One tyrosine sits in the middle of the surface we are going to look at, on a strand of gluconokinase from the northern pike, Esox lucius. Two helices of a 74-residue minibinder meet over its ring. Keep in mind that every structure and every effect on binding here is a computed guess, presumably a reasonable one, and that nothing is measured.

Here is the target: MIYVVMGVSGCGKTTLGAFLSHKLGWPLHEGDDFHPVENVEKMSRGEPLTDQGRLPWLLKLHDIIQREMSSGRNAIVVCSALRRLYGQVLLFGSKALTSSEPGSVATCSLPGVWFLFLYGTYDMIHTRMVARRGHFMQPDLLRSQFEVLEPPAPEENAILLDIRRSTDDICREIQEHLRQLS

And here is the starting binder: MPFEGIVEEQLSTLRKIKKNPKFRKEAEYYIKELKRLKNEYESTKSKREKRRIYFALQYLFVQVDRFIIKVERQ

Our tyrosine is the target's Tyr119. Every target residue we meet is numbered above 100, so lower numbers belong to the binder. Binder helix 1 lies by Tyr119, Thr121 and Arg164, while helix 3 runs from a proline-rich loop and Leu160 across to Arg143 and Phe146. Each round modifies the current lead, the best design so far.

## Round 1: Gln58→Tyr

Following Gln58→Tyr, the complex shows improved predicted binding. The glutamine, on helix 3, rests against Phe117, Pro151 and Leu160. Tyrosine trades Pro151 for Tyr119 and adds a hydrogen bond to the backbone of Asp162. Elsewhere, Arg51 gains a bond to the Ala158 backbone, and Phe3 leaves Leu160. A ring with a polar tip plausibly suits this greasy patch edged by backbone. We carry the change forward.

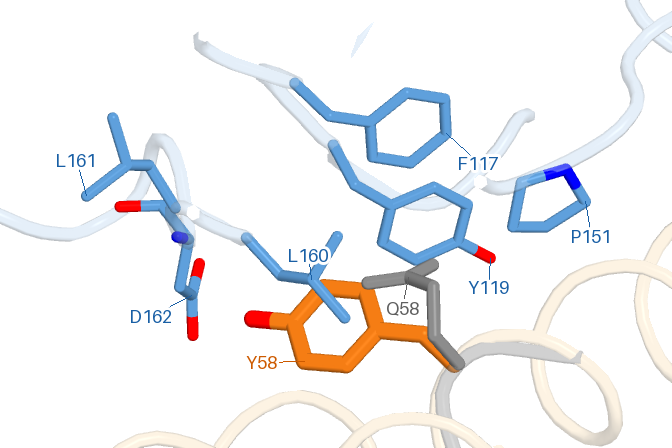
Gln58→Tyr, with the old side chain in gray, the new in orange, and target residues including Phe117, Tyr119, Leu160 and Asp162 in blue. Here and below, any dashes link polar atoms that lie close in one sampled model; only those that persist from model to model count as bonds in the text.

## Round 2: Arg73→Gly

Against the current lead, Arg73→Gly is predicted to leave binding about the same. This arginine, at the end of helix 3, leans on the target's Arg143, putting two positive charges together. Glycine removes both the contact and the repulsion, which may cancel out. We keep the arginine.

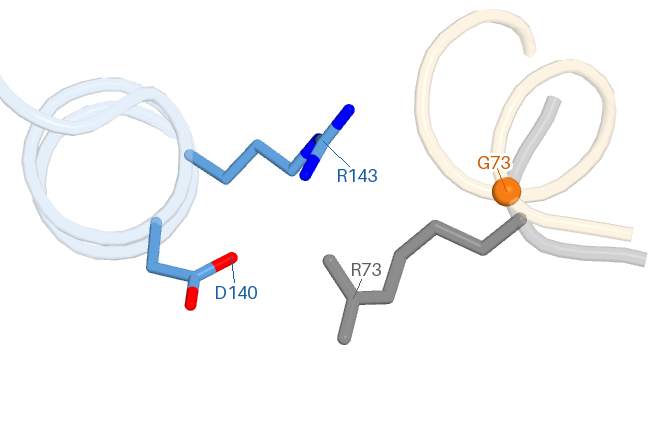
Arg73→Gly, with the target's Asp140 and Arg143.

## Round 3: Ile68→Leu

With Ile68→Leu, we expect the binder to hold about as tightly as the current lead. Isoleucine, on helix 3, only grazes Asp123, and leucine finds no lasting partner. Glu72 also moves away from the like charge of Asp123, with no evident benefit. The lead stands.

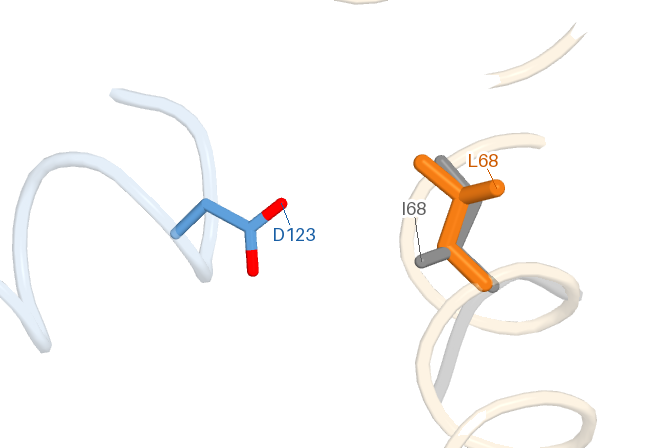
Ile68→Leu, with the target's Asp123.

## Round 4: Tyr59→Val

Modelled engagement by the Tyr59→Val variant is essentially unchanged. The tyrosine on helix 3 brushes Pro151, whereas valine settles against it. That small hydrophobic contact apparently adds too little to matter, so Tyr59 stays.

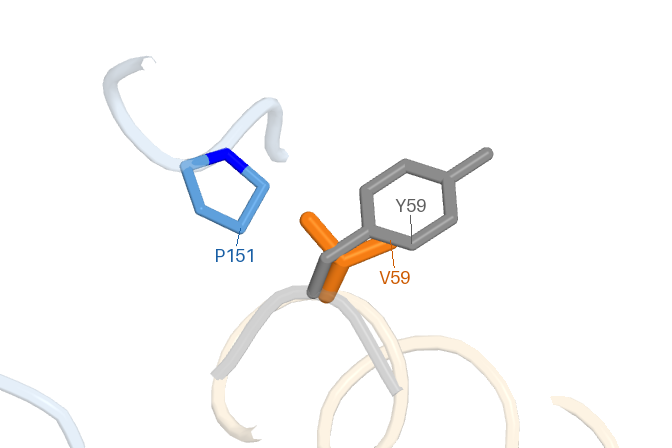
Tyr59→Val, with the target's Pro151.

## Round 5: Phe61→Pro and Arg73→Asp

Following Phe61→Pro and Arg73→Asp, the complex shows severely impaired predicted binding. You would hardly guess it from the contacts. Proline keeps the packing and backbone hydrogen bond with Tyr119, and Asp73 turns a repulsion into a salt bridge with Arg143, though Arg51 loses its bond to Ala158. My suspicion is that proline, lacking an amide hydrogen, strains the middle of helix 3, but the pair is not tested separately. We take neither.

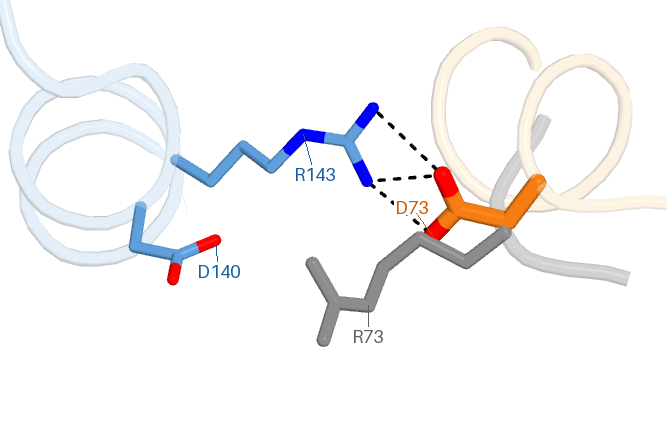
Arg73→Asp, with the target's Asp140 and Arg143.

## Round 6: Arg73→His

Compared with the current lead, Arg73→His is predicted to give a roughly equal binder. Histidine stays against Arg143 without the charge conflict. Taken with the glycine result, this suggests that the repulsion costs little. The lead is unchanged.

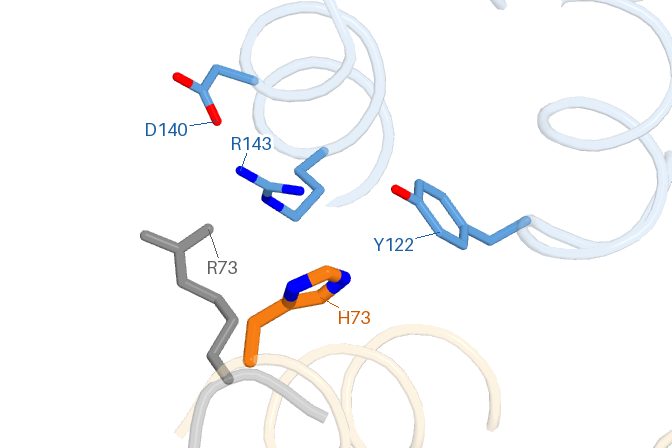
Arg73→His, with the target's Tyr122, Asp140 and Arg143.

## Round 7: Gln10→His and Tyr58→His

After Gln10→His and Tyr58→His, the binder is expected to bind more tightly. On helix 1, Gln10 hardly reaches Tyr119 and Thr121, whereas histidine hydrogen-bonds to the first and lies against the second. His58 keeps Tyr119 and Leu160 but gives up Phe117 and the bond to Asp162.

The surroundings shift too. The Gly5 backbone bonds to Arg164, while Tyr122 gains packing from Asp65 and a hydrogen bond from Glu72. Glu9 eases away from Asp123, Phe61 loses its backbone bond to Tyr119, and Arg73 stops leaning on Arg143. It is tempting to credit the new grip on Tyr119, but neither change is isolated. Both go into the current lead.

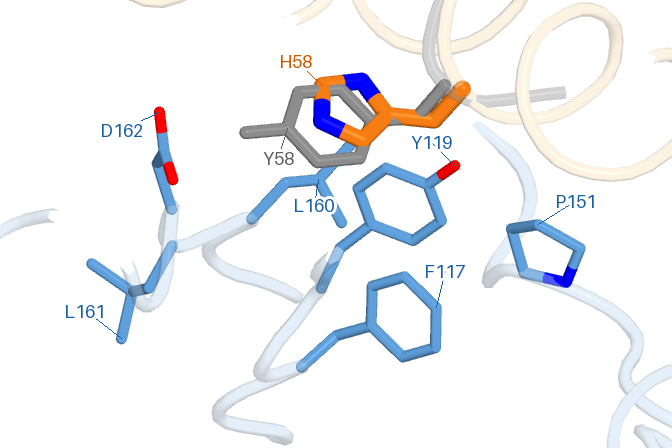
Tyr58→His, with target residues including Phe117, Tyr119, Leu160 and Asp162.

## Round 8: Glu9→Thr and Ile69→Gln

With Glu9→Thr and Ile69→Gln, predicted engagement of the target falls sharply. Glu9, on helix 1, hydrogen-bonds to Thr121 and forms a salt bridge with Arg164, while the short, neutral threonine merely skims Met124 and Arg164. On helix 3, Ile69 nestles among Tyr122, Arg143 and Phe146. Glutamine keeps Tyr122 and bonds to Arg143, but loses Phe146. The lost charge pair, the lost hydrophobic cover or both could be responsible. We discard both changes.

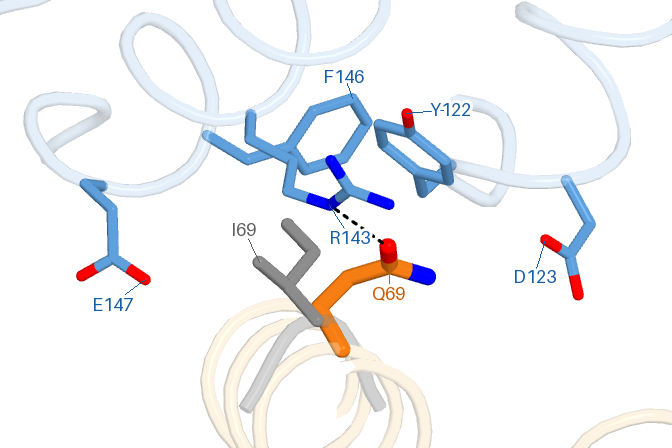
Ile69→Gln, with target residues including Tyr122, Arg143 and Phe146.

## Round 9: Phe61→Met and Arg66→Trp

Following Phe61→Met and Arg66→Trp, both on helix 3, the modelled complex shows much weaker binding. Methionine lets go of Tyr119. Arg66 hydrogen-bonds to the backbone of Phe146, Glu147 and Leu149, and tryptophan replaces those bonds with packing against Tyr122, Arg143, Phe146 and Glu147. Exposed backbone carbonyls suit arginine's hydrogen-bond donors, and bulk is probably a poor substitute, although losing the ring at 61 may matter as much. Neither change is kept.

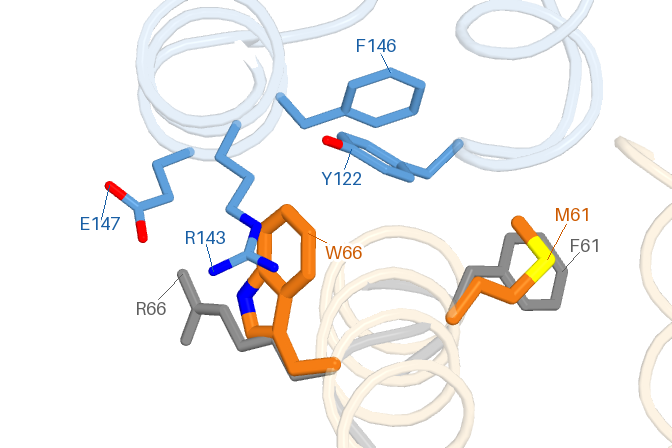
Arg66→Trp and Phe61→Met, with the old binder laid onto the new pose beside the target's Tyr122, Arg143, Phe146 and Glu147.

## Round 10: Ile6→Leu

Against the current lead, Ile6→Leu is predicted to make little difference. Both side chains reach from helix 1 to Tyr119 and Asp162, so this spot seems to accept either branching pattern. Isoleucine stays.

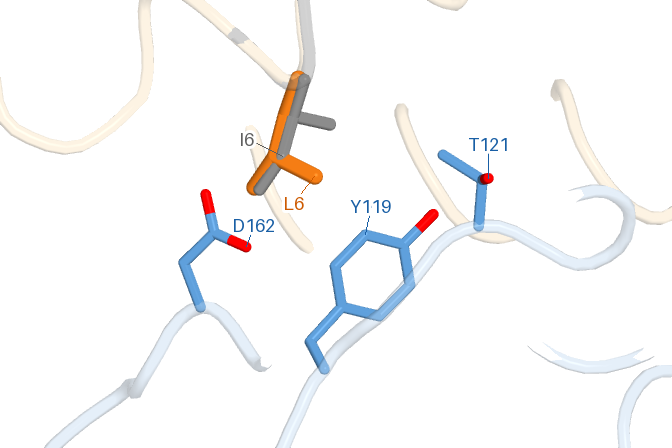
Ile6→Leu, with the target's Tyr119, Thr121 and Asp162.

## Round 11: Tyr59→Arg

After Tyr59→Arg, we expect binding about as tight as the current lead's. Arginine, like tyrosine, only glances off Pro151. Aromatic, small and charged side chains now all fare alike here, which suggests a peripheral position. We leave it alone.

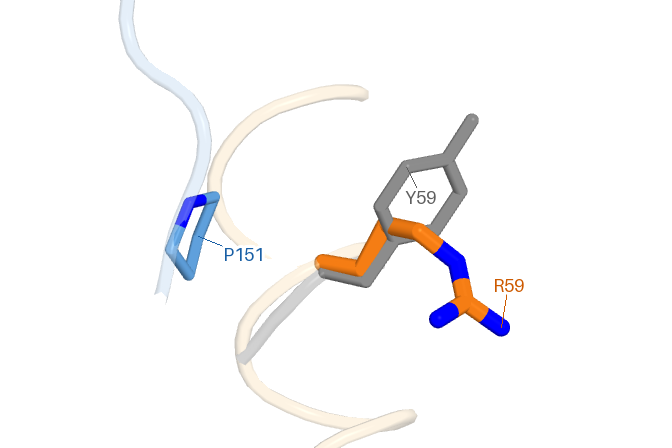
Tyr59→Arg, with the target's Pro151.

## Round 12: Glu9→His and Asp65→Leu

Computed engagement by the variant carrying Glu9→His and Asp65→Leu drops steeply. His9 still touches Thr121, but the hydrogen bond and the Arg164 salt bridge are gone. Asp65, on helix 3, bonds to Tyr119 and the backbone of Tyr122. Leucine can do neither, and just sits against Thr121 and Phe146. Both changes remove polar partners around the Thr121 loop, a likely cause, though we cannot divide the blame. The lead stands.

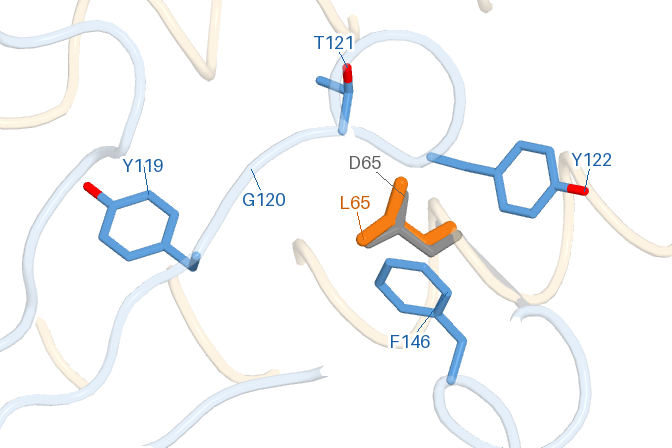
Asp65→Leu, with target residues including Tyr119, Thr121, Tyr122 and Phe146.

## Round 13: His10→Phe and Phe55→Asp

Following His10→Phe and Phe55→Asp, the complex shows greatly impaired predicted binding. Phe10 keeps Thr121 but cannot hydrogen-bond to Tyr119. Phe55, on helix 3, covers Pro152, Ala153, Pro154, Ala158 and Leu160, while aspartate scarcely reaches Pro154 and Leu160. Nearby, Arg51 loses its bonds to the backbone of Pro154 and Glu156. A small charged group probably fits this nonpolar patch badly, though the loss at position 10 may contribute. We drop both.

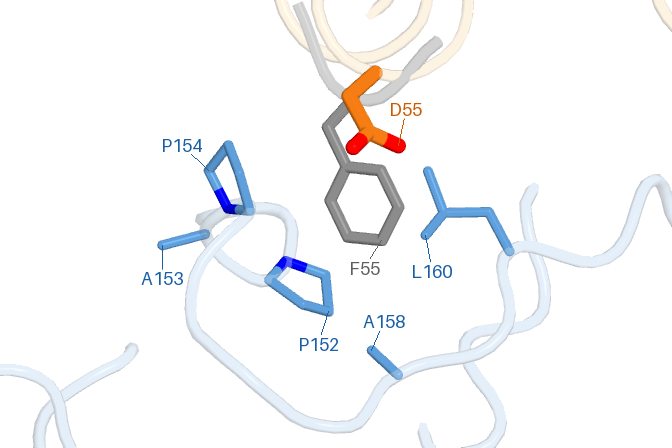
Phe55→Asp, with the target's Pro152, Ala153, Pro154, Ala158 and Leu160.

## Round 14: Thr13→Tyr

Set beside the current lead, Thr13→Tyr is predicted to give much the same binder. The threonine on helix 1 is just within reach of Asp123, and tyrosine makes fuller contact. Glu9 also ends up near that aspartate's like charge, perhaps offsetting any gain. Threonine stays.

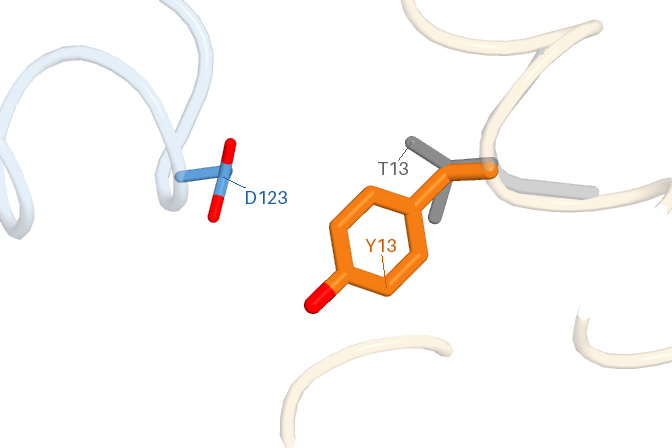
Thr13→Tyr, with the target's Asp123.

## Round 15: Asp65→Asn

After Asp65→Asn, the binder is expected to bind less tightly. The local contacts do not explain why, since asparagine keeps the same packing and the bonds to Tyr119 and the Tyr122 backbone. Elsewhere, Phe61 regains its backbone bond to Tyr119, but Val62 leaves that ring, and the bonds from Arg51 to Ala158 and from Glu72 to Tyr122 disappear. A charged carboxylate may simply accept stronger hydrogen bonds, which would fit the leucine result too. We keep aspartate.

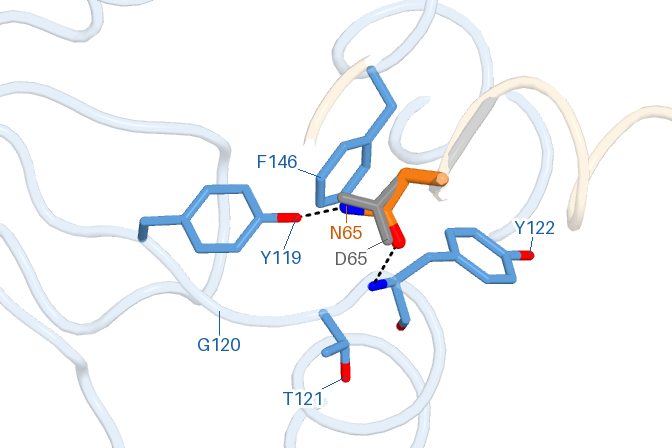
Asp65→Asn, with target residues including Tyr119, Thr121, Tyr122 and Phe146.

## What this target wants

The best design overall comes from round 7. It differs from the start by Gln10→His and Gln58→His, and is predicted to bind far better, with a confidently modelled interface.

Here is its sequence: MPFEGIVEEHLSTLRKIKKNPKFRKEAEYYIKELKRLKNEYESTKSKREKRRIYFALHYLFVQVDRFIIKVERQ

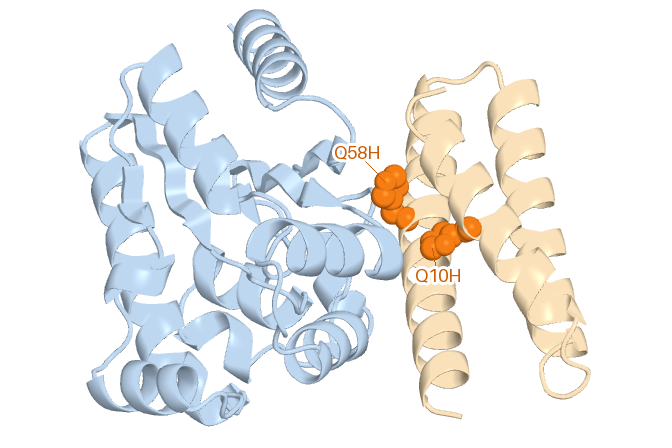
The whole final complex, with the target in pale blue, the binder in pale orange, and the changed side chains, His10 and His58, as orange spheres.

So what do the predictions favor? They favor surrounding the target's Tyr119, with hydrophobic side chains at binder positions 6, 61 and 62, a polar ring at 58, and hydrogen-bonding partners at 10 and 65. The cleanest evidence comes from single changes: tyrosine over glutamine at 58, and aspartate over asparagine at 65.

With the caution that paired changes demand, they also favor glutamate at 9 for Thr121 and Arg164, a large hydrophobic group at 55 for the proline-rich loop, arginine at 66 for exposed backbone, and a nonpolar side chain at 69 for Phe146. Positions 13, 59, 68 and 73 look tolerant of the single changes tried. The predictions argue against proline in the middle of helix 3, against charge on the nonpolar patch, and against trading a well-placed hydrogen bond for hydrophobic bulk.